The target is an HTH LytTR-type domain-containing protein from Roseivirga, and the sequence used here may be just one domain of it. The site spans strands, loops and helices, with a cluster of arginines beside a stretch of small and polar residues.

Target sequence: MRKENNILIPTTKGVQLEKIKNILCVCAEGSYSELILTSGAKHMISKNLSNLTSLLPDQTFFRIHSSVIINISHIVEIIENEVVMTNDFHFPIAQRRKKEFLEFLKRNSLAL

The starting design is a helical minibinder of 80 residues: NEYEEEIENSEEANKLYDKFGDFAQSNKGKSDDEIDKILDKMFDGKEKYKKLFRDAFKYAKKQGMKDADKAFGKIYKAAQ

Computed backbone of the complex, before any changes:
């Protein structure tokens, strides 16, 4: 059995190990970033979204909003002006981001 | 014409929105003097961007820092 790519999250008592594939999105929360898992679990990270974008896999994570990074692996549906995630989170897509977002999806998805 | 330039610059605009988002997130609660020093280092020699970020940050503070993206957009569009 092959190990998945993991992220090590510092905690007060040590380190929490989480699988990157289970990250649903990352949201800016004041000076912290909130990492939200598909399980609904949340982790507060003392890094900004650009730092996290540079650390996360660049083929699956996209900054859909200046305060939100999404994992495209957990998109259920893309409609005219928003993305629907597996946990029923809805993120609006600014018109100015649509071209870049669709190009990102095409580069990093198998299109049939 | 400015309509055609707006379309071609959308990727550049998105980078500025993200850069401001990071700036606002990292520097929430700092004084205007602290902000000016940071912007001087970030945008050395680029007065247009310094003014843009300074104005957007001041506006965002007046709005309680609730939506930095929207605050930046308002100032950025007015500067176009």
């Amino acid at each position: 059995m092959r190990k998945e790519n993991n992220i090590l999250i510092p905690t007060t008592k040590g380190v929490q190990l989480e699988k990157i594939k289970n990250i649903l999105c990352v949201c800016a929360e004041g000076s912290y970033s909130e990492l939200i898992l598909t399980s609904g679990a949340k982790h507060m990270i003392s890094k900004n979204l650009s730092n996290l974008t540079s650390l996360l896999p660049d083929q699956t994570f996209f900054r859909i909003h200046s305060s939100v990074i999404i994992n495209i692996s957990h998109i259920v549906e893309i409609i005219e002006n928003e993305v629907v995630m597996t946990n029923d989170f809805h993120f609006p897509i600014a018109q100015r981001r649509k071209k870049e977002f669709l190009e990102f999806l095409k580069r990093n998805s198998l299109a049939l | 014409n400015e309509y055609e330039e707006e379309i071609e610059n959308s990727e550049e605009a998105n980078k500025l929105y993200d850069k401001f988002g990071d700036f606002a997130q990292s520097n929430k609660g700092k004084s205007d003097d602290e902000i000016d020093k940071i912007l001087d280092k970030m945008f050395d020699g680029k007065e247009k961007y310094k003014k843009l970020f300074r104005d957007a940050f001041k506006y965002a503070k007046k709005q309680g820092m609730k939506d930095a993206d929207k605050a930046f957009g308002k100032i950025y569009k007015a500067a176009q």

The binder meets the site mainly through its second helix, with a further contact from its fifth. All structures and binding outcomes here are computational estimates, and none has been measured.

The binder's Asp18, in the second helix, forms salt bridges with the target's Arg63 and Arg97, and also lies against Arg63 and makes a backbone hydrogen bond to it. Does D18E make the binder stick better? No, predicted binding is far worse, and the model cannot place the variant reliably on the target. Glutamate keeps the charge but is one carbon longer, which suggests that the fit between these arginines depends on reach.

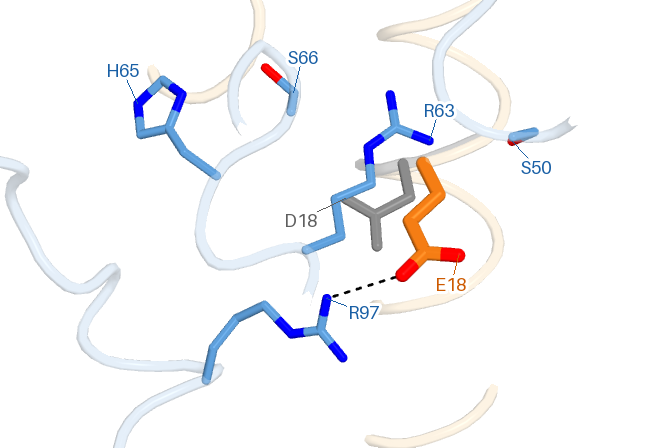
D18E near the target's Arg63 and Arg97, with the old side chain in gray, the new one in orange and target residues in blue. Each close-up shows one of several predicted models, with close polar atoms joined by dashes; only those that persist from model to model count as bonds in the text.

The next candidate pairs that change at Asp18 with substitutions at the binder's Glu11, which sits near the like-charged target Glu103, and Asp67, a loop residue grazing the target's His65. True or false: E11K+D18E+D67L would outperform the starting design? False, it is predicted to underperform badly, with no dependable binding mode. Lysine could in principle relieve the repulsion at position 11, but D18E is enough to cause such a loss alone, so we learn little about its companions.

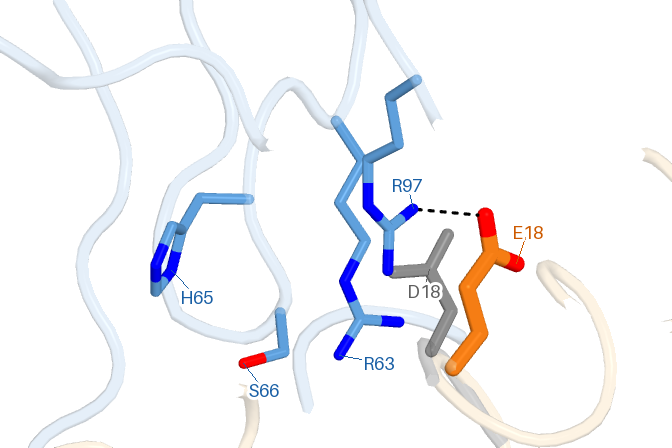
D18E with the target's Arg63, His65, Ser66 and Arg97.

Along the second helix, the binder's Asn14 hydrogen-bonds to the target's Arg96 and Glu100, while Asp22 bonds to Ser50 and pairs with Arg63. The binder's Gln25 nestles against the target's Ala28, Ser31 and Asn48, hydrogen-bonding to Ser33 and the backbone of Tyr32. Should N14D+D22E+Q25R be avoided? Yes, predicted binding drops sharply and the complex becomes uncertain. Aspartate loses asparagine's hydrogen-bond donor, glutamate lengthens a salt-bridging side chain, and arginine is bulky for glutamine's niche. Any of these could be responsible.

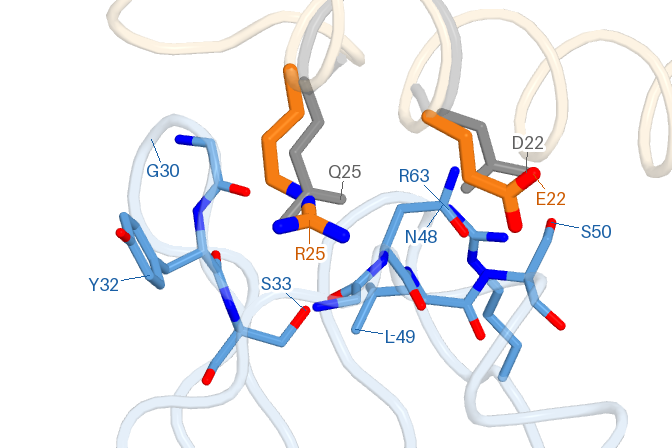
Q25R and D22E, laid onto the earlier pose, with the target's Tyr32, Ser33, Asn48, Ser50 and Arg63.

Next to Gln25 and its hydrogen bonds, the binder's Ser26 just brushes the target's Asn48, much as Asp67 brushes His65. Does Q25K+S26N+D67E tighten the interaction? No, modelled binding is much worse, and no convincing complex emerges. Lysine cannot both donate and accept hydrogen bonds as glutamine does, making it a plausible culprit, though the substitutions are not tested separately.

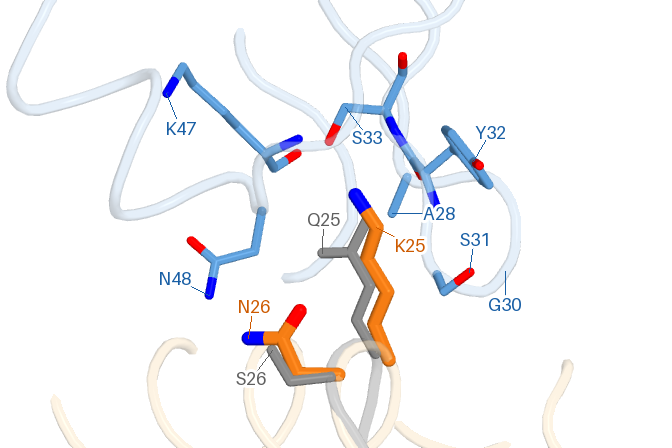
Q25K and S26N, laid onto the earlier pose, with the target's Ser31, Tyr32, Ser33 and Asn48.

The binder's Tyr17, also in the second helix, rests against the target's Arg96. True or false: Y17D would beat the running best, still the starting design? False, it is expected to fall far behind, without a well-defined position on the target. An acid beside an arginine sounds attractive, but the broad surface of the ring probably offers something that a short carboxylate cannot replace.

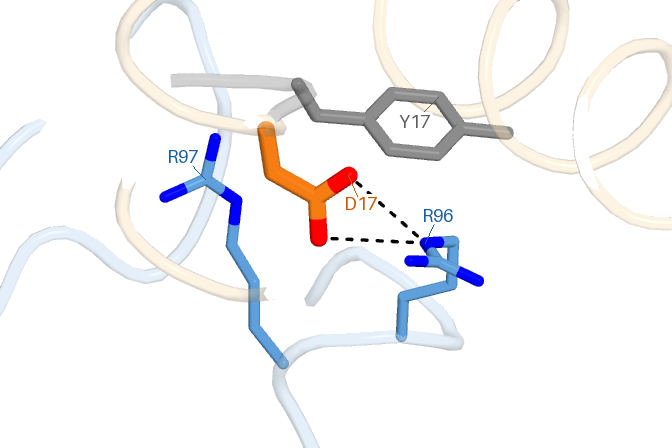
Y17D beside the target's Arg96 and Arg97.

Back at the binder's Asp18, with its salt bridges to the target's Arg63 and Arg97, should D18L be avoided? Yes, predicted binding drops, though less than with glutamate.

Leu18 still lies against both arginines, but the salt bridges are gone. The binder's Asn14 shifts some of its contact from the target's Arg96 to Arg97, and Tyr17 picks up the target's His65 and the backbone of Ser66. Leucine branches at the same point as aspartate, so it may preserve the fit while sacrificing the charge. Apparently both matter here.

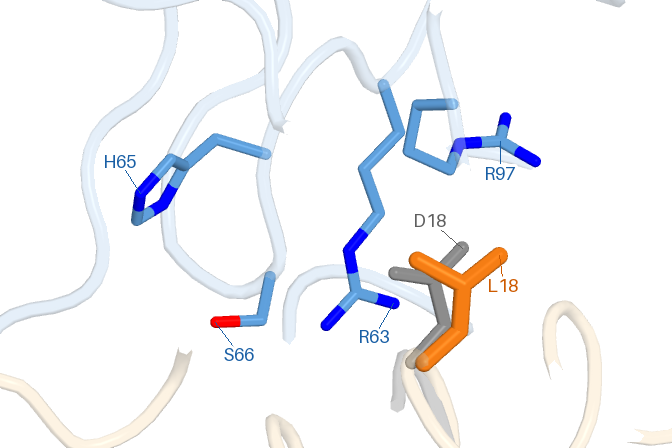
D18L with the target's Arg63, His65, Ser66 and Arg97.

Near the start of the second helix, the binder's Ser10 makes only glancing contact with the target's Arg96. Does S10E help the binder hold on? Yes, it improves predicted binding by a large margin, and this candidate becomes the running best.

Glu10 now lies against Arg96. The longer side chain probably supplies contact that serine can hardly reach, and its negative charge should suit this arginine-rich patch, although the model shows no salt bridge from it.

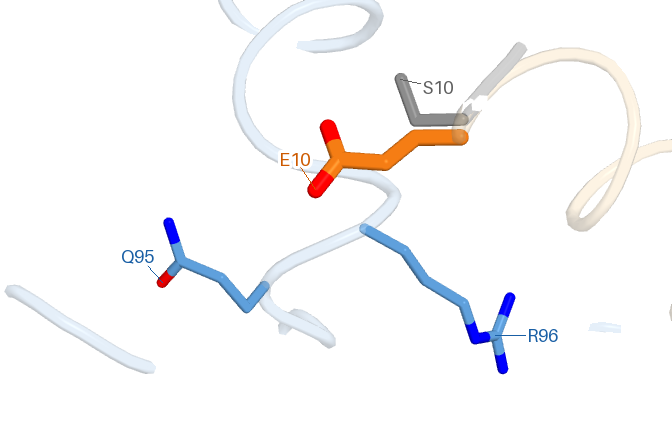
S10E beside the target's Gln95 and Arg96.

In the first helix, the binder's Ile7 has no lasting contact with the target. True or false: adding I7T would outperform the running best? False, the two are predicted to roughly tie. Thr7 makes no consistent contact either, which is probably why the swap matters so little. The running best keeps its isoleucine.

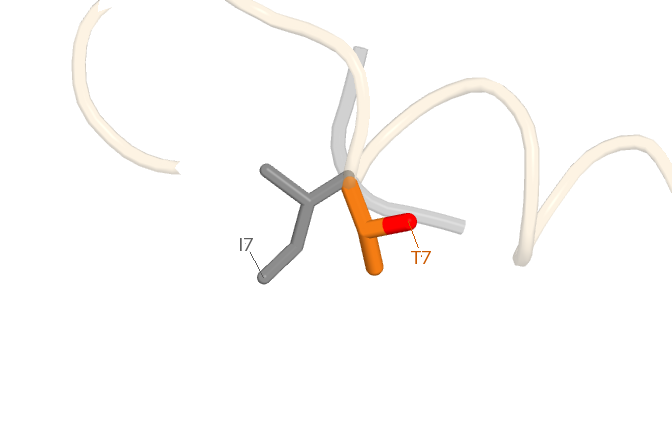
I7T, with no target residue close enough to be drawn.

The binder's Glu10 and Asn14 both lean on the target's Arg96, with Asn14 also touching Arg97 and hydrogen-bonding to Arg96 and Glu100. Its Ser26 remains on the fringe of the target's Asn48. Should E10L+N14E+S26V be avoided? Yes, computed binding falls steeply, and the binder's placement is unresolved. The candidate removes the helpful glutamate and puts an acid near the target's Glu100, either of which could hurt. Both acidic replacements of Asn14 come with other changes, so neither can be blamed alone.

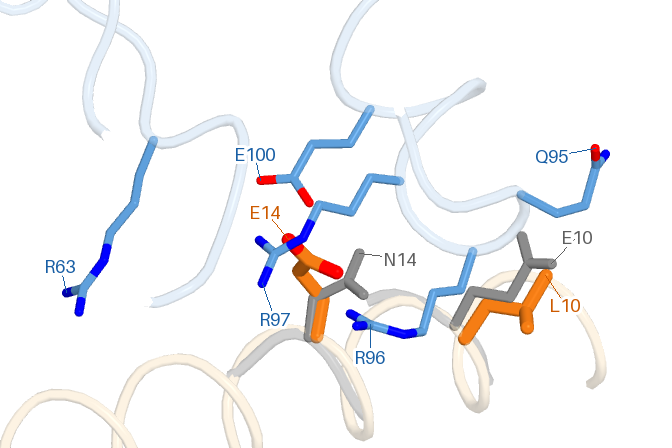
N14E and E10L, laid onto the earlier pose, with the target's Arg96, Arg97 and Glu100.

Neither Ile7 nor Lys15 of the binder touches the target consistently, and Ser26 only skims the target's Asn48. Does I7T+K15E+S26N make for a better binder? Yes, predicted binding improves, and all three substitutions join S10E in the running best.

Asn26 hydrogen-bonds to Asn48, and Thr7 now meets the target's Lys99, while Glu15 stays out of steady contact. The binder's Gln25 gives up its contact with the target's Ser31 but bonds to the backbone of Gly30, which the binder's Lys28 also touches. The repulsion between binder Glu11 and target Glu103 disappears. The Asn26 bond is an appealing explanation, given that I7T is neutral alone, but a more negative binder might also suit the arginines, and the credit cannot be divided.

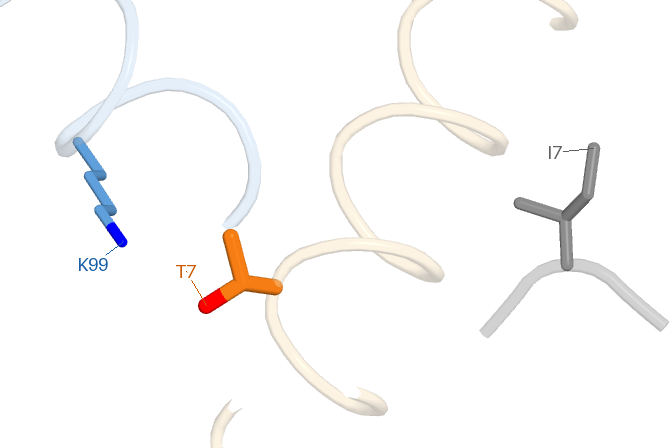
I7T near the target's Lys99, with the old binder laid onto the new pose.

In the fifth helix, the binder's Asp69 sits against the target's His65 and hydrogen-bonds to Ser66. True or false: D69P would improve on the running best? False, it is predicted to do far worse, leaving no trustworthy model of the complex. Proline's side chain cannot make that hydrogen bond, and its rigid ring may also distort the local backbone.

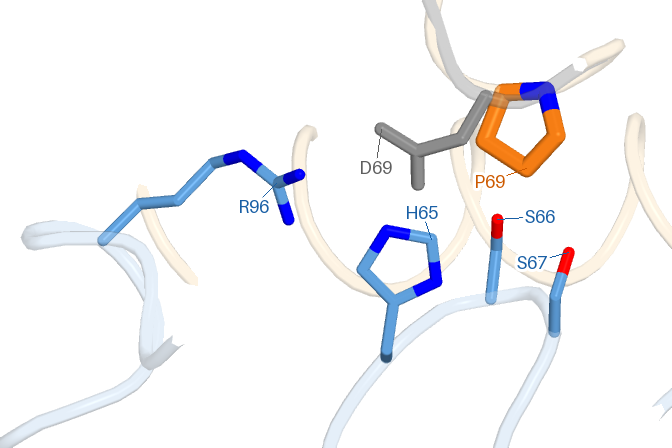
D69P, laid onto the earlier pose, with the target's His65, Ser66 and Arg96.

The binder's Ala13, between Glu10 and Tyr17 on the second helix, is only just in contact with the target's Arg96. Should A13Y be avoided? Yes, expected binding drops a long way, and the model settles on no clear arrangement. The contacts do not show why, but a large ring may crowd an arginine that is already closely surrounded.

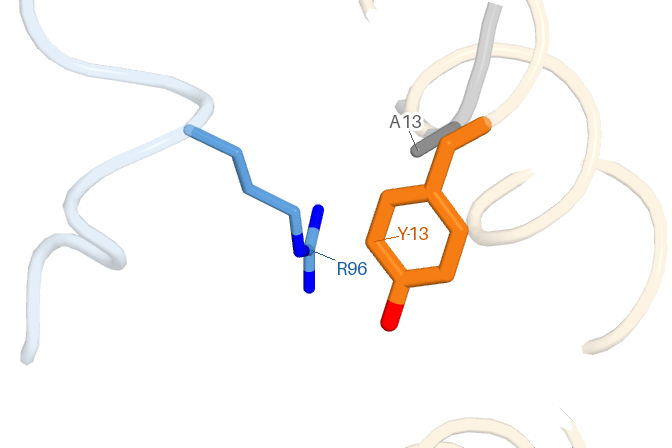
A13Y, laid onto the earlier pose, beside the target's Arg96.

By now the binder's Gln25 hydrogen-bonds to the target's Ser33 and the backbones of Gly30, Tyr32 and Leu49. The binder's Lys28, in a loop, touches the target's Gly30, and Asp69 holds His65 and Ser66. Does Q25M+K28R+D69E strengthen binding? No, the prediction is far worse, with the docking left in doubt. Methionine is close to glutamine in size but lacks its amide. That fits the idea that position 25 needs the amide's hydrogen bonds, though the other substitutions may contribute.

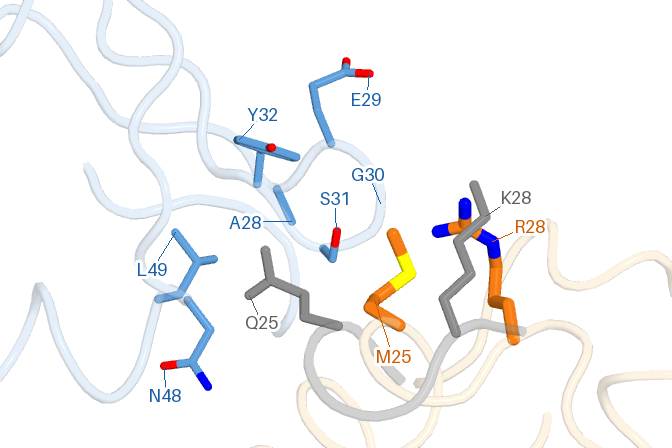
Q25M and K28R with the target's Ala28, Gly30, Tyr32, Asn48 and Leu49.

The binder's Tyr17, Lys28 and Asp69 span the site, touching the target's Arg96, Gly30 and the His65–Ser66 pair respectively. True or false: Y17E+K28T+D69Q would outperform the running best? False, it is computed to trail by a wide margin and has no reliable bound structure. Trading the ring for an acid echoes Y17D, so position 17 is a reasonable suspect, but it is not isolated here.

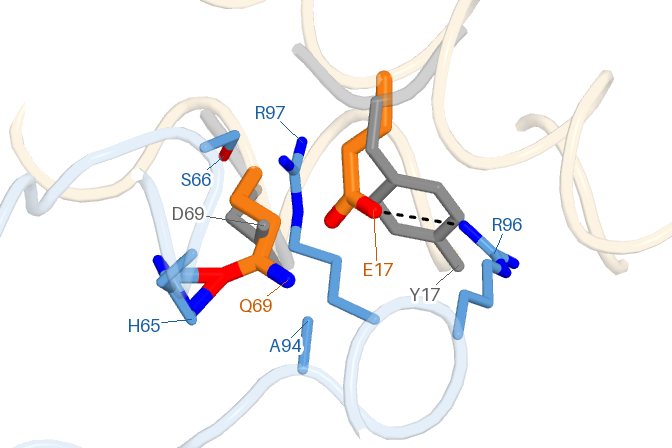
D69Q and Y17E with the target's His65, Ser66, Arg96 and Arg97.

The binder's Thr7 touches the target's Lys99, Tyr17 lies against Arg96, and Asp18 bridges Arg63 and Arg97. Should T7V+Y17H+D18G be avoided? Yes, predicted binding is much weaker, and the model cannot say where the binder sits. Glycine offers neither aspartate's charge nor its shape and tends to loosen helices, while histidine presents a smaller ring than tyrosine. These seem likelier causes than the modest change at position 7.

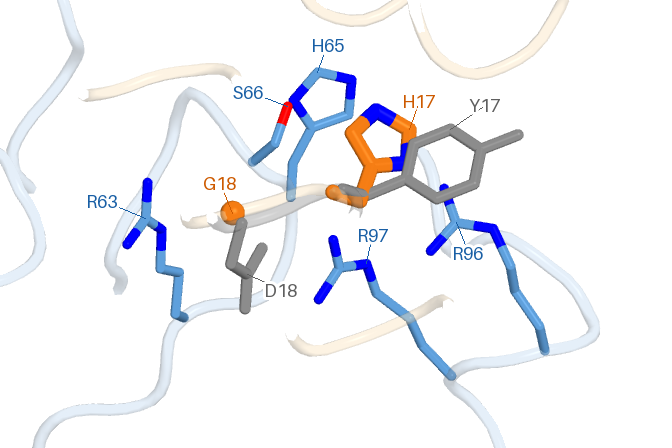
D18G and Y17H, laid onto the earlier pose, with the target's Arg63, Arg96 and Arg97.

The binder's Lys28 rests on the target's Gly30, loop against loop. Does K28L make the binder stick better? Yes, it improves predicted binding and is carried into the running best.

Leu28 touches the same glycine, while the binder's Thr7 loses contact with the target's Lys99, so the contacts alone do not explain the gain. A compact nonpolar side chain may cover the exposed glycine better than a flexible, charged one.

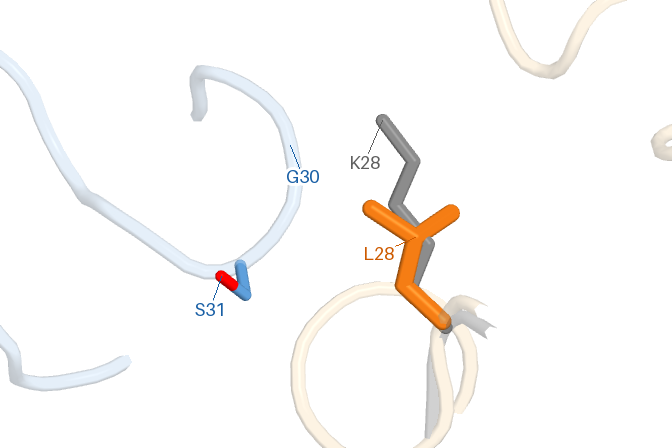
K28L beside the target's Gly30 and Ser31.

The overall best design carries I7T+S10E+K15E+S26N+K28L. It has a confidently modelled interface and is predicted to bind far better than the start.

Final sequence: NEYEEETENEEEANELYDKFGDFAQNNLGKSDDEIDKILDKMFDGKEKYKKLFRDAFKYAKKQGMKDADKAFGKIYKAAQ

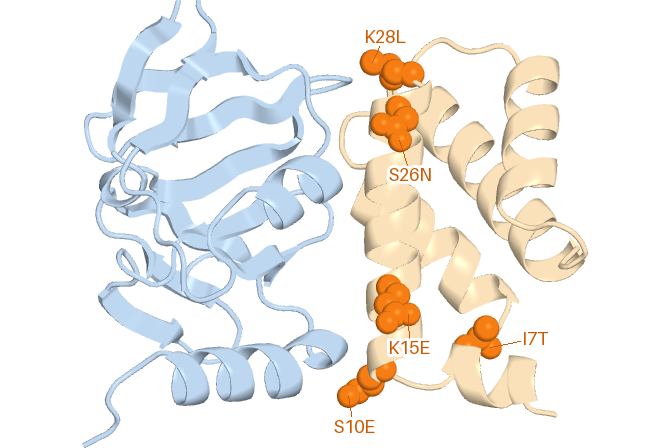
The whole final complex, with the target in pale blue, the binder in pale orange and the side chains that differ from the start as orange spheres.

For this target, the predictions favor a helix fitted closely to the arginines. The target's Arg96 is met by the binder's glutamate at 10, asparagine at 14 and tyrosine at 17, with a small residue at 13. Aspartate at binder position 18 gives the right reach and charge for the target's Arg63 and Arg97. Aspartate at 22 also pairs with Arg63, and aspartate at 69 engages the target's His65, Ser66 and Arg96.

At the other end of the site, the predictions favor binder amides: glutamine at 25 for the target's Ser33 and nearby backbone, and asparagine at 26 for Asn48, with leucine at 28 over the target's Gly30. The cases for binder positions 14, 22, 25 and 26 rest on contacts and combined substitutions, so they are less certain.

The changes to avoid, by these predictions, are lengthening Asp18 or removing its charge, trading Tyr17 for an acid, adding a large ring at 13 and putting proline at 69. The predicted gains come from the edges of the interface, with its central contacts left in place.